# Designing a two-helix binder for a bacterial exonuclease domain

The target is an exonuclease domain-containing protein from bacteria. Exonucleases remove nucleotides from the ends of nucleic acid chains. The site poses a mixed chemical problem. Target residues Phe42, Tyr45, Ile63, Ile67 and Leu80 offer greasy or aromatic surface, while Ser43, Ser64 and His70 want polar partners. Charge matters too: Arg161 is positive, Glu76 and Asp164 negative. A binder has to bury the first group without neglecting the rest.

Target sequence: MKFSFNSVCIDIETTDISSEIGSIIQIGAIFLNDEFEEIDSFSTYIFPLDSHRNQKAMAVNKISEDILSHSPTLSEALELFENFVFQKKENKKNRLAAWGAYFDIPFLRAQYKKINRDWPFGHKSIDLKSIATWELSKRNIPLNGGVEKALRYLNLEFEGRQHDALADIKNSVRILKKIAAQEKLKTGWNT

The starting binder is a 63-residue minibinder. Its helix 1 carries most of the contacts, and helix 2 adds a few around target His70 and Glu76.

Starting binder sequence: MPMSIKQQLRIAQRALMNLLEQLKEAQDEGASPERKERLTRQLVQVRARIAELKRELREEQRR

Predicted structure:
Amino acid sequence: MKFSFNSVCIDIETTDISSEIGSIIQIGAIFLNDEFEEIDSFSTYIFPLDSHRNQKAMAVNKISEDILSHSPTLSEALELFENFVFQKKENKKNRLAAWGAYFDIPFLRAQYKKINRDWPFGHKSIDLKSIATWELSKRNIPLNGGVEKALRYLNLEFEGRQHDALADIKNSVRILKKIAAQEKLKTGWNT
Amino acid sequence: MPMSIKQQLRIAQRALMNLLEQLKEAQDEGASPERKERLTRQLVQVRARIAELKRELREEQRR
Repeated sequence: MKFSFNSVCIDIETTDISSEIGSIIQIGAIFLNDEFEEIDSFSTYIFPLDSHRNQKAMAVNKISEDILSHSPTLSEALELFENFVFQKKENKKNRLAAWGAYFDIPFLRAQYKKINRDWPFGHKSIDLKSIATWELSKRNIPLNGGVEKALRYLNLEFEGRQHDALADIKNSVRILKKIAAQEKLKTGWNT
Repeated sequence: MPMSIKQQLRIAQRALMNLLEQLKEAQDEGASPERKERLTRQLVQVRARIAELKRELREEQRR
């Protein structure tokens, strides 16, 4: 399987799972070329829109108020993020990808709406978790967890620091690369 | 040849993002209070620089 797409893969941290009441407090992003290789990366913490904090969400992300108090505002962070996405000549499709895109993309979209900022990305997104779920199910491996569980099924160890947004994205990419390499060996189509 | 205000701002913003990651890393590792305090002071300095550059950029754009 060849991943020929020119996309920005994102991961977010939030103060709640509900996009209605939660705020984004971190965004990580990796620019992927048509060979599914990282060519650049971006990360920023974000000062949240309000004081709402879900205890479980904050316990998972472990982002301190000290970090948040020094962070750029949402408007500033989105400007930086958009500059990362659009000033690269390679990103012509304006398409976002994520592991669990059903969470990250609508949440980010809700943040744009809350500050009346126009959504500048494409209408379509790519969910890496759905791809991995499909491919592993063909091997009778039901993926019922996240990135770490998918890595274990593929006999890969998590690389980098847990709870680091960029590390999560990079490991998601490694999962899909491993699957693609194994499919090539099965089919022999690349000869 | 000299860096524009926009370029200086981008560099300072990247420095801010890097310092925030270093503070997060220091907190996660249980680093010394001295290291965390030093990172916090650097954060304050970079934020002040960013504010200064944003003011200068607004002045440049008014001409």

Everything said here about binding, structures and outcomes alike, is computed; nothing has been measured. Each variant is compared with the parent, the best design so far.

## Met17Gln

Binder Met17, in helix 1, packs against target Phe42 and Thr44 on a strand. The replacement keeps a similar length but swaps a greasy side chain for a polar amide.

This variant is expected to reduce affinity sharply, so the starting design remains the parent. The model finds no placement it trusts, leaving no new contacts to read. A likely reason is that glutamine pays a cost for being buried against phenylalanine.

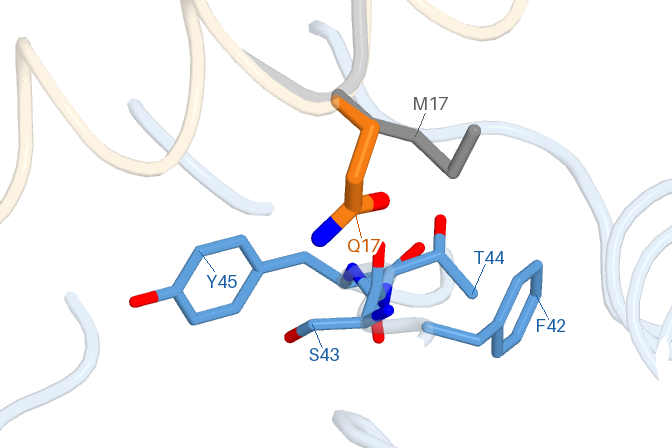
Close-up of Met17Gln laid onto the parent's pose, old side chain gray and new one orange, with target Phe42, Ser43, Thr44 and Tyr45 in blue. These views use one predicted model apiece and draw its polar contacts as dashes; the text goes by what most predictions agree on, which may be fewer bonds.

## Gln13Met/Arg47Val

Binder Gln13, in helix 1, packs on target Leu80. Arg47, in helix 2, packs on target His70 and hydrogen-bonds to it. Both replacements are hydrophobic.

Together they are expected to hurt binding badly, and the parent stays. Again the prediction settles on no reliable pose. Valine cannot make arginine's hydrogen bond, which may contribute, but the pair doesn't show which replacement does the damage.

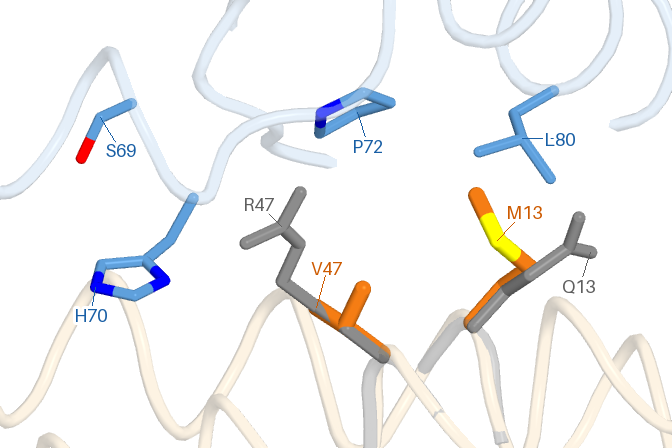
Close-up of Arg47Val and Gln13Met laid onto the parent's pose, with target Ser69, His70, Pro72 and Leu80.

## Glu21Asn

Binder Glu21, in helix 1, hydrogen-bonds to target Ser43 and packs on Tyr45, but its negative charge sits close to target Asp164. Asparagine is similar in shape and uncharged.

The replacement is expected to enhance affinity, and this variant becomes the parent. Curiously, the contacts thin out: Asn21 only grazes Ser43 and Tyr45, and binder Glu25 loses its packing and salt bridge with target Arg161. The gain probably comes from removing the repulsion with Asp164 rather than from any new contact.

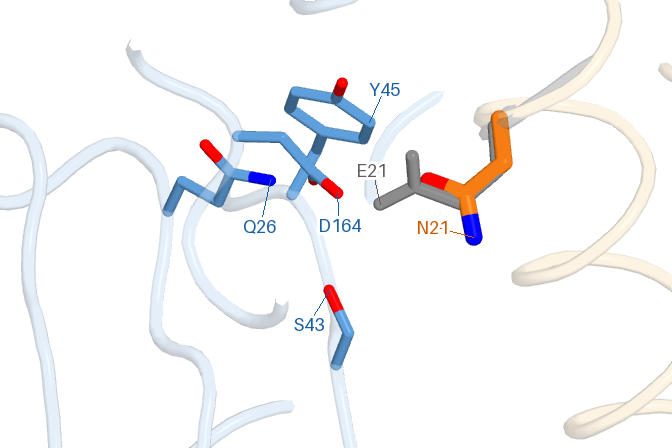
Close-up of Glu21Asn, with target Gln26, Ser43, Tyr45 and Asp164.

## Lys24His/Leu43His

Binder Lys24, in helix 1, packs on target Tyr45, Ile63 and Ile67. Leu43, in helix 2, packs on target His70. Histidine replaces both.

The double variant is expected to reduce affinity greatly, so the Glu21Asn design is still the parent. Yet the local contacts look respectable. His24 keeps all three packing partners and adds hydrogen bonds to Tyr45 and Arg161, while His43 still packs on His70. The binder does shift on the target, but the contacts alone don't explain so large a loss.

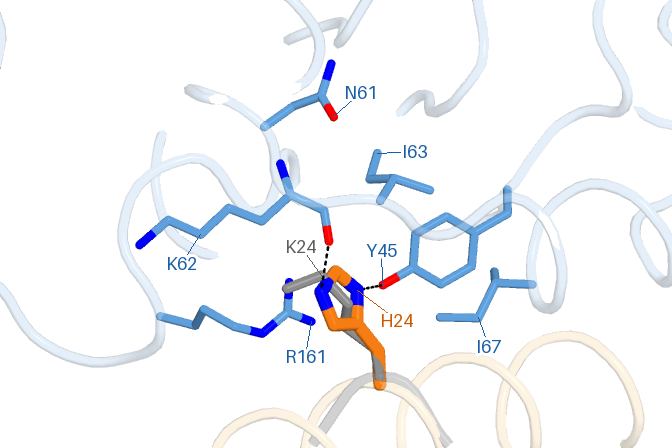
Close-up of Lys24His, with target Tyr45, Asn61, Lys62, Ile63, Ile67 and Arg161.

## Leu16His/Lys24Arg

Binder Leu16, in helix 1, makes only light contact with target His70 and Pro72. Lys24 has the packing described above. One replacement brings in a polar ring, the other a longer side chain with the same positive charge.

This pair is expected to help, and it becomes the new parent. His16 hydrogen-bonds to the backbone of target His70 and packs on Ser71 and Pro72. Arg24 hydrogen-bonds to Tyr45 and to the backbone of Asn61, and packs on Tyr45, Ile67 and Arg161, though it gives up Ile63 and sits near the like charge of Arg161. In helix 2, Thr40 now packs on target His70, and Arg47 hydrogen-bonds to the backbone of Ser69. The added polar contacts plausibly account for the gain, but the two replacements can't be credited separately.

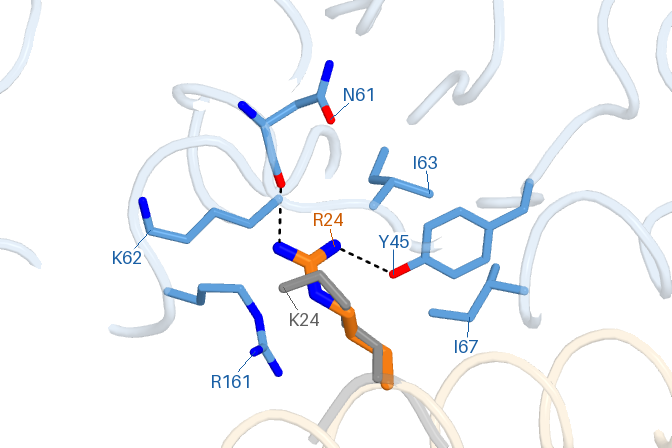
Close-up of Lys24Arg, with target Tyr45, Asn61, Lys62, Ile63, Ile67 and Arg161.

## Val44Thr

Binder Val44, in helix 2, lies at the margin of the interface and only brushes target His70. Threonine has nearly the same shape, with a hydroxyl in place of a methyl.

The predicted affinity is essentially unchanged, and the parent is kept. Thr44 brushes His70 just as valine does. Arg47 loses its hydrogen bond to the backbone of Ser69, without a visible penalty. A near-identical shape at a lightly used position probably has little to alter.

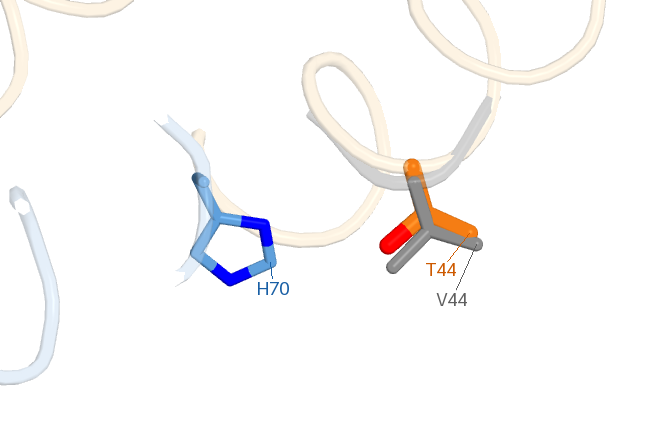
Close-up of Val44Thr, with target His70.

## Leu20Phe/Lys54Glu

Binder Leu20 sits mid-interface in helix 1, packing on target Tyr45, Ile67, His70 and Ser71. Lys54, in helix 2, forms a salt bridge with target Glu76. The first replacement adds bulk; the second reverses a charge.

Expected affinity drops steeply, and the parent is unchanged. No dependable pose emerges. Glutamate at 54 would face Glu76 with a matching charge, and phenylalanine may be too large for leucine's place. Either could be responsible.

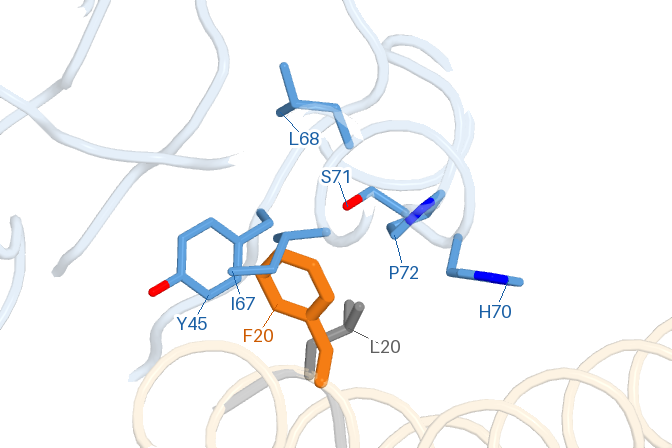
Close-up of Leu20Phe laid onto the parent's pose, with target Tyr45, Ile67, Leu68, His70, Ser71 and Pro72.

## Glu25Met/Asp28Met

These two acidic residues of helix 1 lie near target Arg161. In the parent, Glu25 touches it only lightly, while Asp28 packs on it and forms a salt bridge. Methionine removes both negative charges.

The change is expected to hurt severely, so the parent holds its place. The binder is predicted in a different pose, where neither methionine keeps a steady contact with the target. Losing the attraction to Arg161 is the likely cause, with the two positions' shares unresolved.

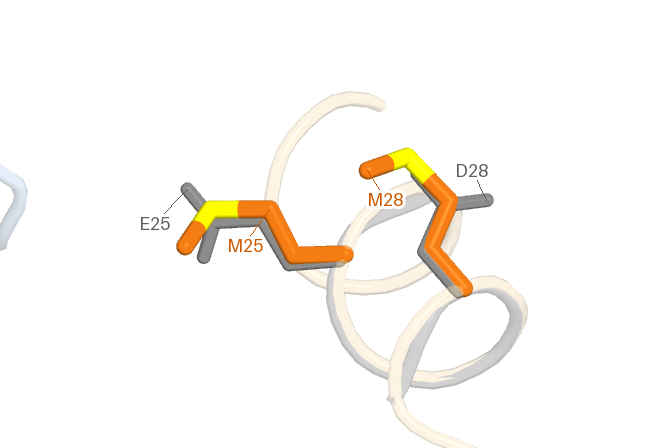
Close-up of Asp28Met and Glu25Met, the old binder laid onto the new pose, with no target residue close enough to be drawn.

## Glu25Ile

Here binder Glu25 changes alone. Its contact with target Arg161 is slight, and isoleucine offers a greasy, uncharged side chain instead.

Even so, the variant is expected to reduce affinity by a wide margin, and the parent carries on. The model has no confidence in where this binder sits. The light contact seems to understate the residue's value: a negative charge near Arg161 may help even without a formed salt bridge.

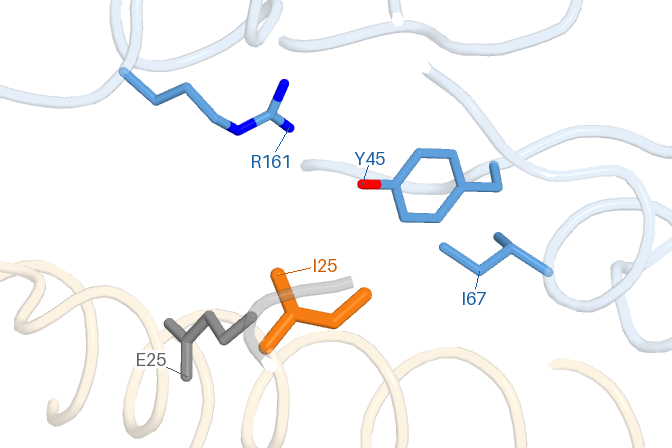
Close-up of Glu25Ile, with target Tyr45, Ile67 and Arg161.

## Met17His/Leu20Thr

Two greasy residues of helix 1 change together. Met17 packs on target Phe42 and Thr44, and Leu20 on Tyr45, Ile67, His70 and Ser71. Histidine and threonine are both more polar.

The prediction is a large loss of affinity, and the parent remains. With no credible pose, there are no replacement contacts to compare. Weaker hydrophobic packing is a reasonable explanation, shared between two positions that this variant can't separate.

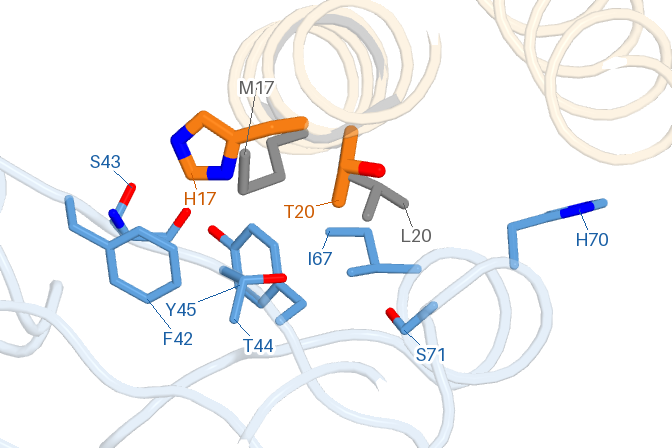
Close-up of Leu20Thr and Met17His laid onto the parent's pose, with target Phe42, Ser43, Thr44, Tyr45, Ile67, His70 and Ser71.

## Glu25Arg

The same glutamate, lightly touching target Arg161, now gives way to a side chain of opposite charge.

This is expected to hurt binding strongly, leaving the parent in place. Arg25 holds no steady contact with the target, and the binder shifts. His16 loses its packing on Ser71, and Arg24 its packing on Ile67. Putting a positive charge near Arg161 probably creates repulsion where there was mild attraction.

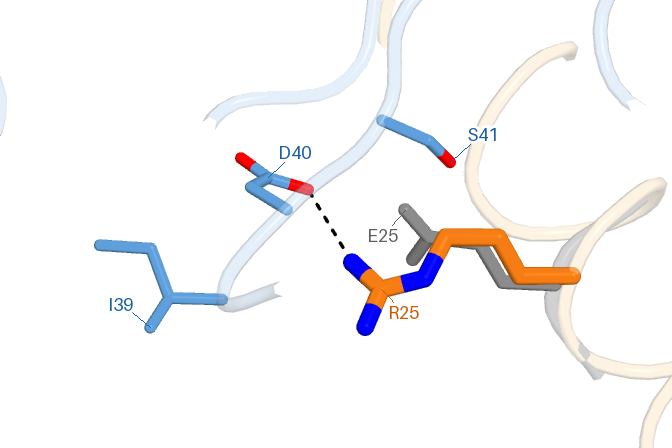
Close-up of Glu25Arg, the old binder laid onto the new pose, with target Ile39, Asp40 and Ser41.

## Arg47Pro

Binder Arg47, in helix 2, packs on target His70, hydrogen-bonds to it, and also hydrogen-bonds to the backbone of Ser69. Proline is short and cannot make those side-chain hydrogen bonds.

Affinity is expected to fall heavily, and the parent stands. The predicted placement is unreliable. Besides the lost contacts, proline tends to break helices, so the damage may lie as much in the binder's fold as at the interface.

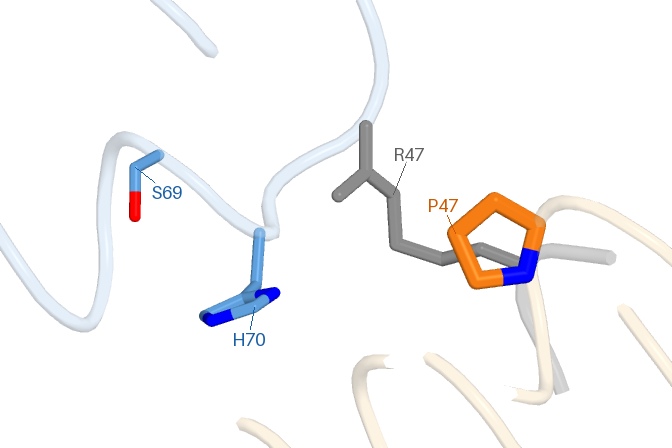
Close-up of Arg47Pro laid onto the parent's pose, with target Ser69 and His70.

## Leu20Glu/Thr40Phe

Leu20 keeps its central packing role in the parent, and Thr40, in helix 2, packs on target His70. One replacement introduces a charge, the other a large aromatic ring.

The pair is expected to reduce affinity severely, so the parent persists. No trustworthy pose results. Burying glutamate among Leu20's neighbors should be costly, though the bulk of Phe40 could also contribute.

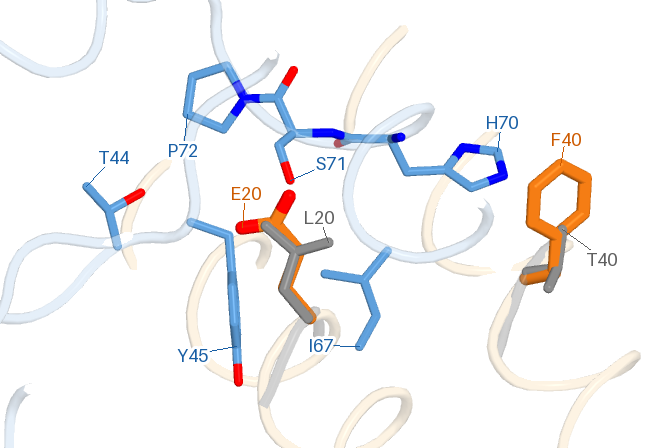
Close-up of Leu20Glu and Thr40Phe laid onto the parent's pose, with target Thr44, Tyr45, Ile67, His70, Ser71 and Pro72.

## Gln27Phe

Binder Gln27, in helix 1, does two jobs: it hydrogen-bonds to target Ser64 and packs on Ile67. Phenylalanine could offer greasy surface to Ile67 but has no polar group for Ser64.

The replacement is expected to hurt a great deal, and the parent is retained. The model can't place the binder with confidence. The lost hydrogen bond and the larger ring are both plausible contributors.

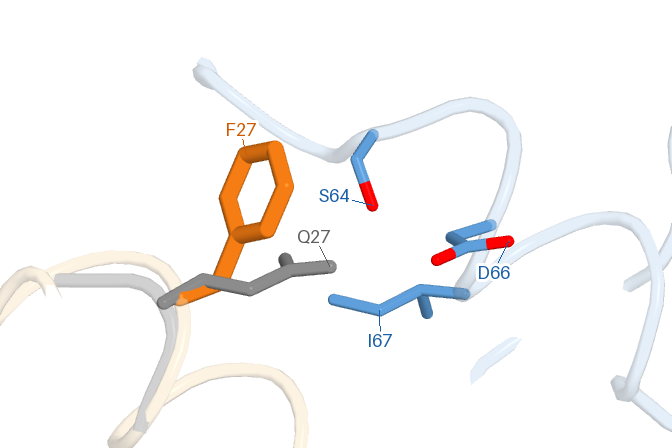
Close-up of Gln27Phe laid onto the parent's pose, with target Ser64, Asp66 and Ile67.

## Leu20Ser/Val44Leu

Leu20, with its four packing partners, becomes a small polar residue, while Val44, which only brushes target His70, gains a slightly larger greasy side chain.

A large drop in affinity is predicted, and the parent is not replaced. Once more there is no convincing pose. Serine is too small and polar to fill leucine's role, a likely reason, although Val44Leu is not tested separately.

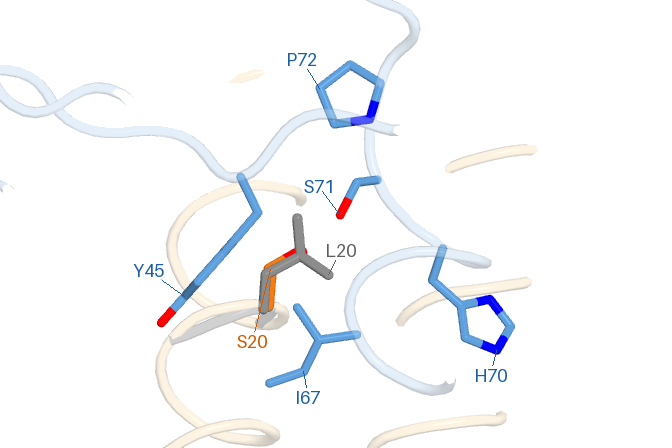
Close-up of Leu20Ser laid onto the parent's pose, with target Tyr45, Ile67, His70, Ser71 and Pro72.

## The overall best design

The best design is the one carrying Leu16His, Glu21Asn and Lys24Arg. It is predicted to bind better than the starting binder, with a confident interface.

Best binder sequence: MPMSIKQQLRIAQRAHMNLLNQLREAQDEGASPERKERLTRQLVQVRARIAELKRELREEQRR

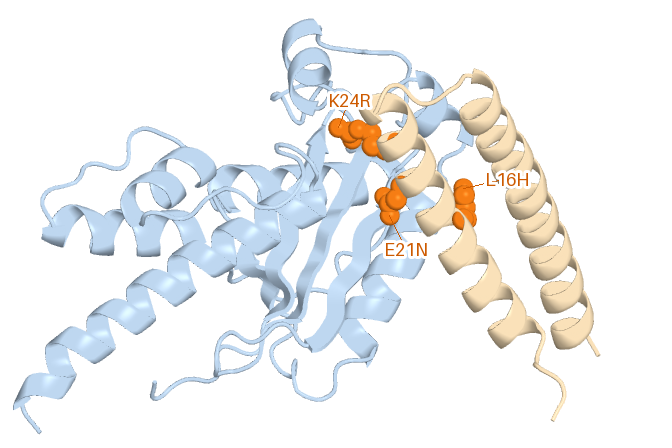
The whole complex, target in pale blue and binder in pale orange, with the side chains that differ from the start as orange spheres.

## What this target wants from a binder

The predictions favor a greasy stripe along helix 1. Position 17 wants a hydrophobic side chain against target Phe42 and Thr44: glutamine fails alone, and histidine fails in a pair. Position 20 appears to want leucine itself, facing Tyr45, Ile67 and His70. Phenylalanine, threonine, glutamate and serine all do badly there, though always beside a second replacement.

Around that stripe, polar groups need specific partners. Gln27 suits Ser64 and Ile67 together, and phenylalanine is a poor substitute. Arg47 serves His70; proline fails alone and valine in a pair. Arginine at 24 and histidine at 16 look favorable as a pair, reaching Tyr45 and the backbone of Asn61 and His70.

Charge should complement the target. Near Arg161, keep position 25 acidic, since isoleucine and arginine each fail there alone, and preferably 28 as well, though it is tested only alongside 25. Near Asp164, avoid a negative charge at position 21, where asparagine is predicted to do better than glutamate. Lysine at 54 matches Glu76, but its reversal is tested only in a pair. Position 44 tolerates threonine and seems to matter least.

The broader lesson is that contact lists are incomplete guides: Glu25 barely touches the target yet seems important, while Asn21 makes fewer contacts than glutamate and still comes out ahead.